Binder mutations against a Tfx family DNA-binding protein, one mutant at a time

The target here is a Tfx family DNA-binding protein, and the sequence used may be only one domain of it. The binder is a 63-residue minibinder. Neither the structures nor the outcomes below were measured: a computational model predicted the interfaces and scored the binding changes from them. Whether any of these designs really binds is unknown.

Target sequence: MSGKKTNHNNSFLTARQREILSMIRQNYKKSEIANMLKITRQDVTILEKRAIMNIEKAFNTIQMTYEDGTSVRITIDKDTQILDAIREILSTGDKMNIKIRSSIPEIFTLLRICHGEKIKNGIMGAGTEVSILLDGRLILREIA

The site is mostly helical. On the target, I82, L83, I86, R87, L90, S91 and D94 lie in helices, as do I104, P105, F108 and R112, while K99, S103, N121 and G122 sit in loops. So there is a greasy surface made of leucine, isoleucine, proline and phenylalanine, with charged residues of both signs scattered around it.

Starting binder: MSEEEKESYKPFFRIMHGDGGETPLEAVELIYRYVDPEDQRDVLNVAIEVYGEEEIQEAIRQV

A model of the two together, with the target as the first chain:
């Protein structure tokens, strides 16, 4: 896997935008961020706005692929065994002729991250929305 | 496969074997179907560590 420098080049977020968002997540005020980065408070606001706009565009891009039918979306019900969920994801990739890019352990990890403590005795306590992108990447979202 | 990649399969097989109640046959079938051919031997060896060599070898003969 490529390091973080490759990820920086393949993102709509600039390094500065990522810094701003990270500091906001850490509850720094805009004046504190401005002082730490040696820019104006107005610059912090502009960078935050651009970062949010880029995030919204990325989200909308993904949503349009579902509307166009180029990405596959399935729902795995609440109370499904994690092993059955993995099989369903893999079999959907086979059915749609999409090579899933994640290995079995990676899918397992994605589901555990997605549901956290709601996985008990190998059973998922919440539903999962699974998006299989055209290039075989997976996006998982917890649903009720 | 790297050693890190092989180690990542152990927690998965432990759940299959334990809470999942999955048989050695089900584990071998999953490996043959979804693991890339060049990696299958390495992943089978990891399954052996969890399920036992005799159990996995018997499952292989059934597939």
């Amino acid at each position: 896997m490529s390091g973080k420098k490759t990820n920086h080049n393949n993102s709509f977020l600039t390094a500065r935008q990522r810094e701003i968002l990270s500091m906001i997540r850490q509850n720094y005020k805009k004046s504190e961020i401005a002082n730490m980065l040696k820019i104006t408070r107005q610059d912090v606001t502009i960078l935050e706005k651009r970062a949010i706009m880029n995030i919204e565009k990325a989200f909308n891009t993904i949503q349009m692929t579902y509307e166009d039918g180029t990405s596959v979306r399935i729902t795995i019900d609440k109370d499904t065994q994690i092993l059955d969920a993995i099989r369903e994801i893999l079999s959907t990739g086979d059915k749609m002729n999409i090579k899933i890019r994640s290995s079995i352990p990676e899918i397992f990890t994605l589901l555990r991250i997605c549901h956290g403590e709601k996985i008990k005795n190998g059973i998922m306590g919440a539903g999962t929305e699974v998006s299989i992108l055209l290039d075989g990447r997976l996006i998982l979202r917890e649903i009720a | 496969m790297s050693e890190e990649e092989k180690e990542s399969y152990k927690p998965f097989f432990r759940i299959m074997h334990g809470d999942g109640g999955e048989t050695p046959l089900e584990a071998v079938e999953l490996i043959y179907r979804y693991v890339d051919p060049e990696d299958q031997r390495d992943v089978l060896n990891v399954a052996i560590e969890v399920y036992g060599e005799e159990e996995i070898q018997e499952a292989i003969r059934q597939v």

In the starting model, helix 1 of the binder lays S8 and Y9 against target P105, F12 against L83, I86 and I104, I15 against F108, and M16 against L83. D19, at the end of that helix, meets N121. In the loop that follows, E22 touches L83 and forms a salt bridge with R87, but it also sits near the like-charged D84. Helix 2 adds L30 on I104, Y34 on L90, and a salt bridge from R33 to D94. Just after it, D36 pairs with K99. Each mutant below is compared with the reference, meaning the best design up to that point.

The first mutant was S8M/V35S. S8, on helix 1, rested against target P105, and V35, in the loop after helix 2, made only marginal contact with I104. Predicted affinity was lower, so the starting design stayed the reference. The model gave no reliable placement for either new side chain, so the contacts don't say which mutation hurt. One possible factor is that V35S swaps a greasy side chain for a polar one near an isoleucine.

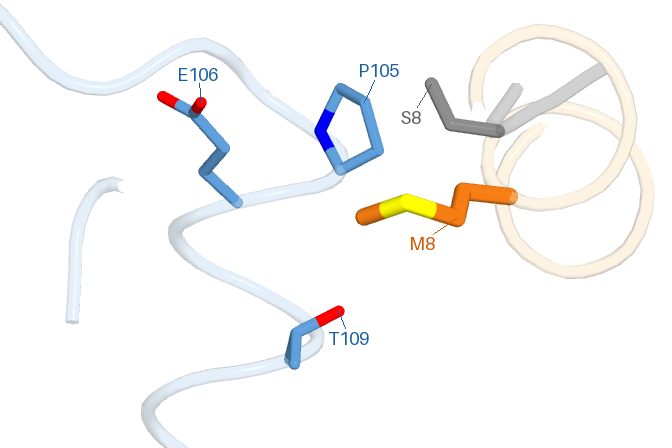
S8M close-up, with the old binder side chain in gray, the new one in orange, and target residues P105, E106 and T109 in blue. These views use one predicted model apiece and draw its polar contacts as dashes; the text counts only contacts that most of the models share.

Next came D19S/L30Q. D19 sat against target N121 at the end of helix 1, and L30, on helix 2, covered I104. This one also ranked worse, and the reference did not change. Neither replacement was placed confidently. Putting a polar glutamine where leucine had faced isoleucine is a plausible cost, though D19S may have contributed.

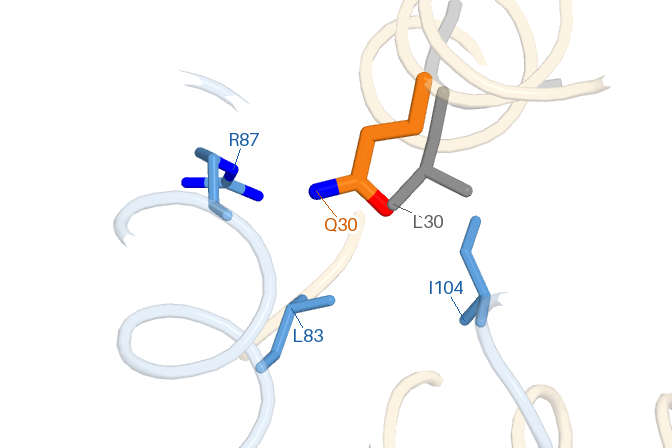
L30Q close-up, with target residues L83, R87 and I104.

E22D/L30Y went back to position 30 and added the loop residue E22, which touched target L83, paired with R87 and sat close to the acidic D84. The pair was predicted to be harmful, and the starting design was kept. Again there was no dependable pose for either side chain. Aspartate keeps the negative charge near D84, and tyrosine brings a polar hydroxyl to a greasy spot, but the two effects can't be separated.

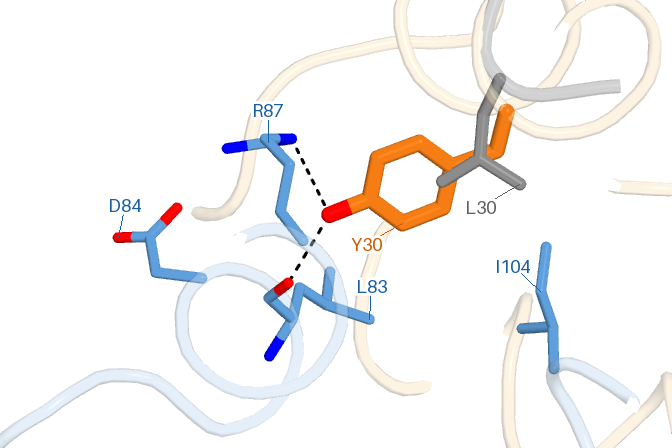
L30Y close-up, with target residues L83, D84, R87 and I104.

E22M changed that loop position alone, replacing the glutamate that touched L83, bridged to R87 and crowded D84. Predicted affinity was far higher, and E22M became the new reference. M22 still lay on L83, but the salt bridge to R87 was gone, and so was the like-charge clash with D84. Elsewhere, M16 picked up I82 and F108, and the backbone of D19 hydrogen-bonded to the backbone of G122, while F12 let go of L83 and R33 lost its salt bridge with D94. The likely reason is that an uncharged, greasy side chain suits L83 better than an acid with D84 nearby, enough to outweigh the lost ion pair.

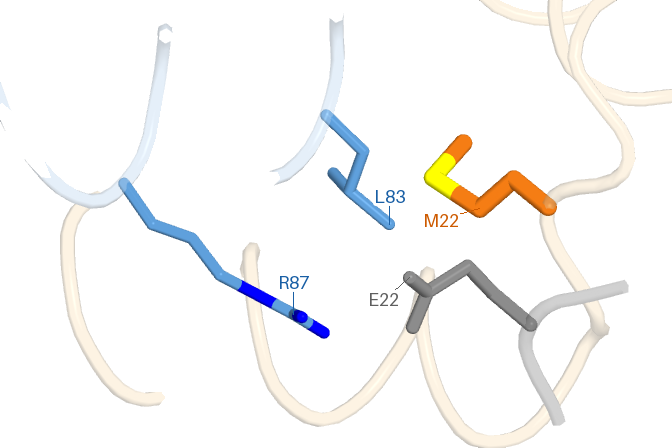
E22M close-up, with target residues L83 and R87.

D19E/Y34F was built on that reference. D19 was contributing its backbone hydrogen bond to G122, and Y34, on helix 2, lay on target L90. The double mutant ranked better and was carried forward as the reference. E19 made only slight contact with N121 and G122, whereas F34 reached both R87 and L90. Losing the tyrosine's polar hydroxyl beside a leucine may have helped, but the two mutations were never tested apart.

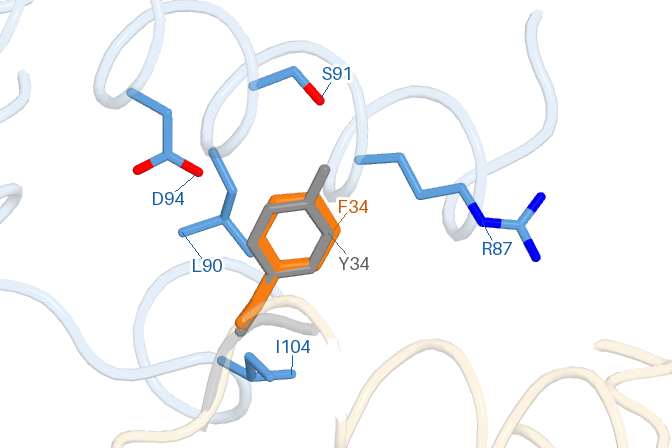
Y34F close-up, with target residues R87, L90, S91, D94 and I104.

R33T/F34N hit two neighbors on helix 2. R33 was hydrogen-bonded to target S91, and F34 covered R87 and L90. Together they were predicted to be very damaging, and the reference stayed put. T33 held no lasting contact with the target, and N34 kept L90 but not R87. A small polar residue is probably a poor stand-in for an aromatic ring on L90, and the loss of arginine's reach may add to the damage.

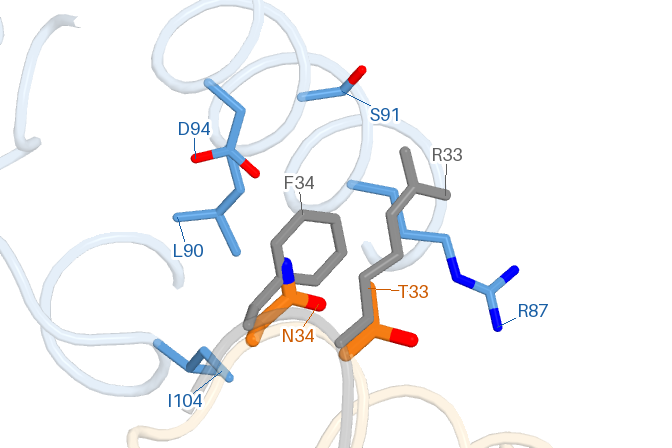
R33T and F34N close-up, with target residues R87, L90, S91, D94 and I104.

F34V/D36E kept position 34 greasy but took away its ring, and also lengthened D36, the loop acid that formed a salt bridge with target K99. F34 was still the residue on R87 and L90. Predicted affinity dropped sharply, leaving the reference as it was. Neither new side chain had a trustworthy pose. Valine is smaller than phenylalanine and covers less surface, which could explain part of the loss; glutamate keeps the charge, so its share is unclear.

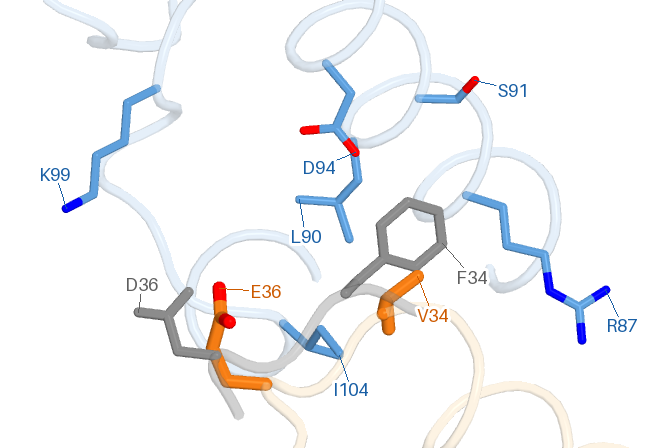
F34V and D36E close-up, with target residues R87, L90, S91, D94, K99 and I104.

M16F was a single mutation in the middle of the helix 1 contact, where M16 touched target I82, L83 and F108. It ranked far worse, and methionine was retained. Oddly, F16 touched the same three residues, so its own contacts don't explain the result. What changed was nearby: E26 and L30, both on helix 2, lost their contact with L83. Perhaps the stiffer ring fits less easily among its neighbors than flexible methionine does.

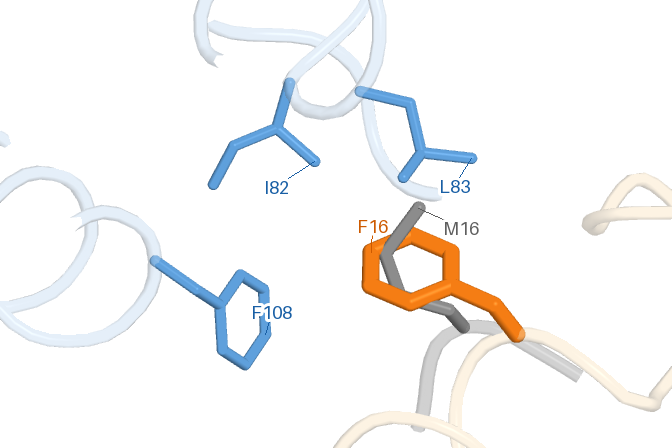
M16F close-up, with target residues I82, L83 and F108.

F12Q/I15V altered two more helix 1 residues. F12 covered target I86, I104, P105 and F108, and I15 sat on F108. The mutant was predicted to be strongly harmful, so the reference held. No confident position came out for Q12 or V15. A polar glutamine facing four greasy residues is the more obvious problem, while I15V is a mild trim whose effect can't be read from this pair.

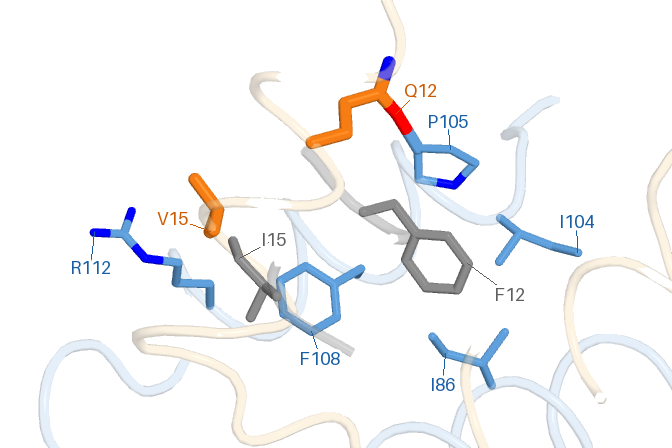
F12Q and I15V close-up, with target residues I86, I104, P105, F108 and R112.

Y9I/E19I put isoleucine at both ends of the helix 1 contact. Y9 lay on target I104 and P105, and E19 only grazed N121 and G122. Predicted affinity was much lower, and neither mutation was kept. The model could not place either isoleucine reliably. Y9I removes an aromatic ring from a proline and an isoleucine, and E19I sets a greasy side chain near polar N121; either could matter.

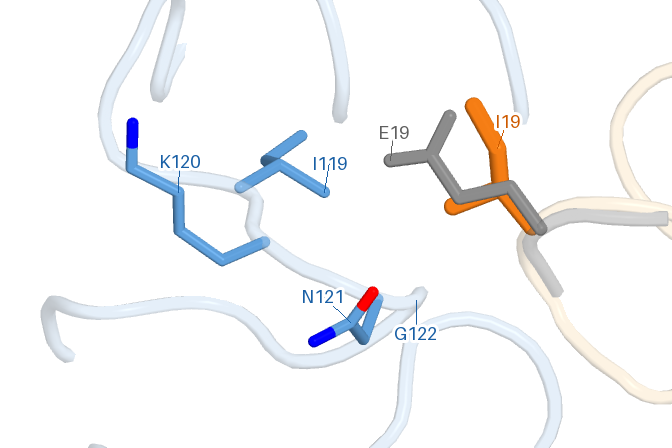
E19I close-up, with the mutant laid onto the earlier design's pose and target residues I119, K120, N121 and G122.

I15N tested position 15 by itself, replacing the isoleucine that sat on target F108. This was predicted to be highly damaging, and I15 stayed. N15 had no dependable pose. Because this was a single mutation, the loss belongs to it, and the likely cause is a polar amide in place of a greasy side chain facing phenylalanine.

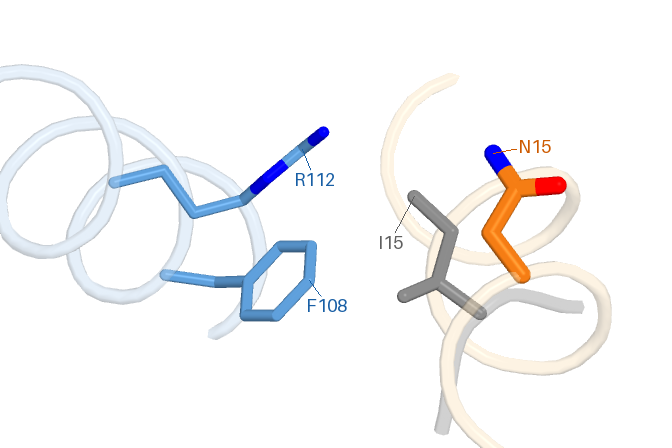
I15N close-up, with the mutant laid onto the earlier design's pose and target residues F108 and R112.

F34L was the single-mutation test at position 34, where the phenylalanine covered target R87 and L90. It ranked far worse, and the reference was unchanged. L34 was not placed with confidence. Leucine is still greasy, so greasiness alone does not seem to be enough here; the aromatic ring probably matters, which also fits the poor showing of the mutants carrying N34 and V34.

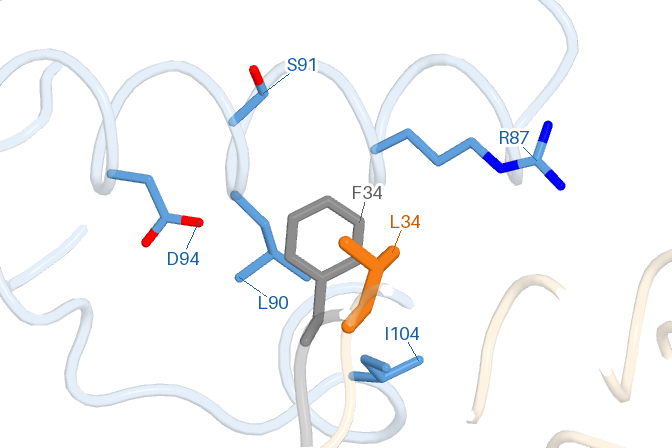
F34L close-up, with target residues R87, L90, S91, D94 and I104.

I15S/E26R combined another polar residue at 15, where the isoleucine met target F108, with a charge reversal at E26, the helix 2 residue against L83. Predicted affinity fell a long way, and both original residues remained. S15 still touched F108, and R26 still touched L83 while gaining a salt bridge with D84, but it also came close to the like-charged R87. Serine offers less greasy surface to F108, and the new ion pair evidently did not make up for the combined cost.

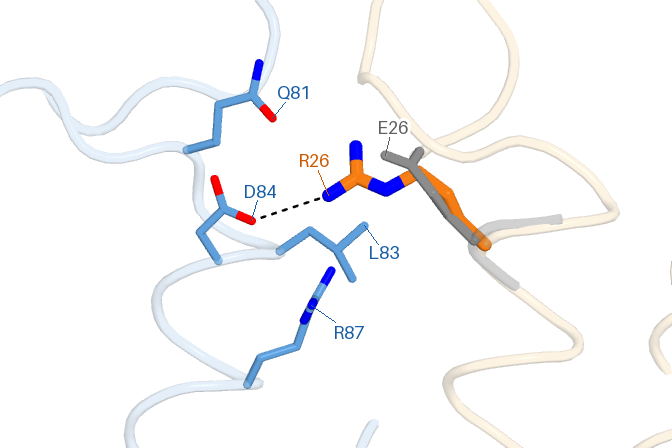
E26R close-up, with target residues Q81, L83, D84 and R87.

E26K/L30F again put a positive charge at 26, this time with an aromatic at 30. E26 touched target L83, and L30 touched both L83 and I104. The pair was predicted to be severely harmful, and the reference survived. Neither new side chain was confidently placed. Lysine near R87 may be unfavorable, and phenylalanine is bulkier than the leucine it replaced, but the model does not separate the two.

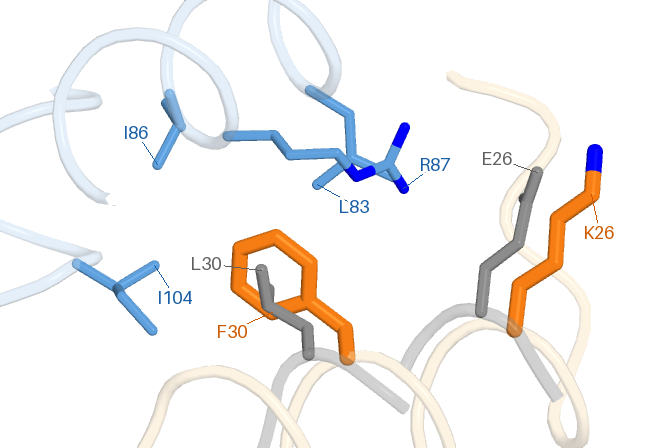
E26K and L30F close-up, with target residues L83, I86, R87 and I104.

S8F/M16W introduced two large aromatics on helix 1. S8 was against target P105, and M16 was on I82, L83 and F108. It ranked far worse, and neither change was adopted. There was no reliable pose for F8 or W16. Tryptophan is much bulkier than methionine, and since M16F alone also did badly, size at 16 is a reasonable suspect, with S8F's part unknown.

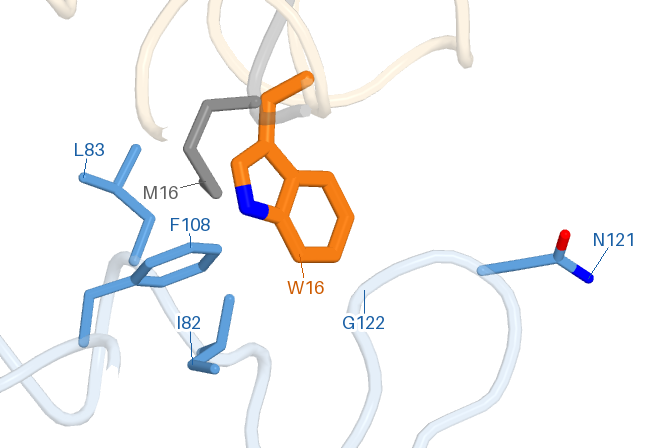
M16W close-up, with the mutant laid onto the earlier design's pose and target residues I82, L83, F108, N121 and G122.

G20R changed a loop glycine that barely met target G122. Predicted affinity was lower, though not drastically, and G20 was kept. R20 did gain contact with L83, but it lay close to the like-charged R87, and E26 lost its own contact with L83. Repulsion between the two arginines probably contributed.

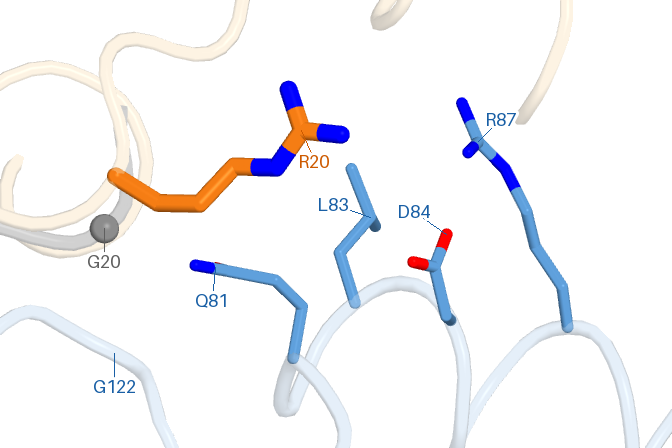
G20R close-up, with target residues Q81, L83, D84, R87 and G122.

G21L/E26Q paired the neighboring loop glycine, which had no steady contact with the target, with a neutral swap at E26, the residue resting on L83. The double mutant ranked better and became the reference. L21 now touched G122, and Q26 stayed on L83. Added contact from leucine and the removal of a charge beside L83 are both plausible helpers, but the credit has to be shared.

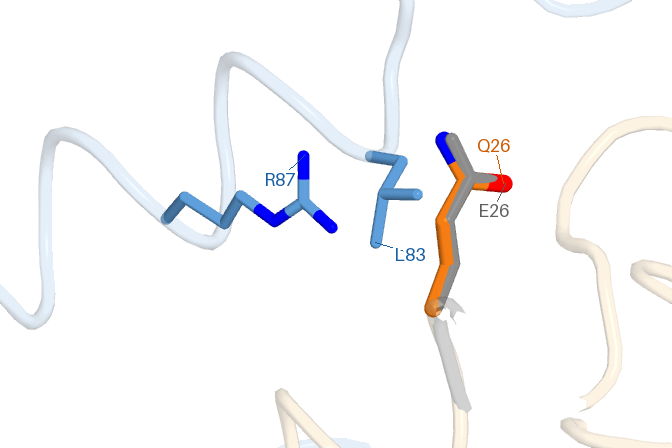
E26Q close-up, with the old binder laid onto the new pose and target residues L83 and R87.

That last mutant is the overall best, with a predicted affinity far higher than the starting design's. It carries D19E, G21L, E22M, E26Q and Y34F. In its model, R33 is again paired with D94, and F34 touches S91 as well as R87 and L90.

Final binder: MSEEEKESYKPFFRIMHGEGLMTPLQAVELIYRFVDPEDQRDVLNVAIEVYGEEEIQEAIRQV

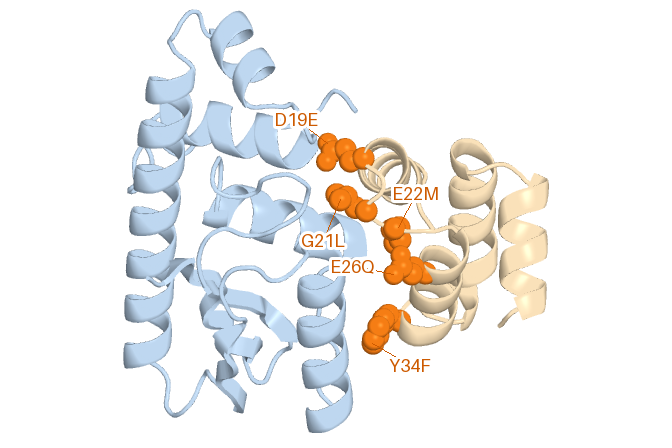
The whole final complex, with the target in pale blue, the binder in pale orange, and the side chains that differ from the start as orange spheres.

So what does this target want from a binder? The predictions favor a greasy helix 1 face. I15 on F108 is the clearest case, since I15N failed alone. F12 on I86, I104, P105 and F108 and Y9 on I104 and P105 look important too, though each was only tested alongside another mutation. At 16, the model favors flexible methionine over phenylalanine, and probably over tryptophan.

The loop should put an uncharged, greasy side chain on L83 at position 22, the best-supported gain of all. Position 26, also on L83, seems to suit neutral glutamine, while lysine and arginine did badly there in double mutants. Position 34 wants an aromatic ring over R87 and L90: phenylalanine and tyrosine both appear in good references, and leucine failed alone. Leucine at 30 is the safe choice, since glutamine, tyrosine and phenylalanine all came with losses, though never by themselves.

At the edge, R33 with D94 and D36 with K99 are sensible charge pairs to keep, even if neither was tested alone. The things to avoid are polar residues facing F108, extra positive charge near R87, and acids crowding D84.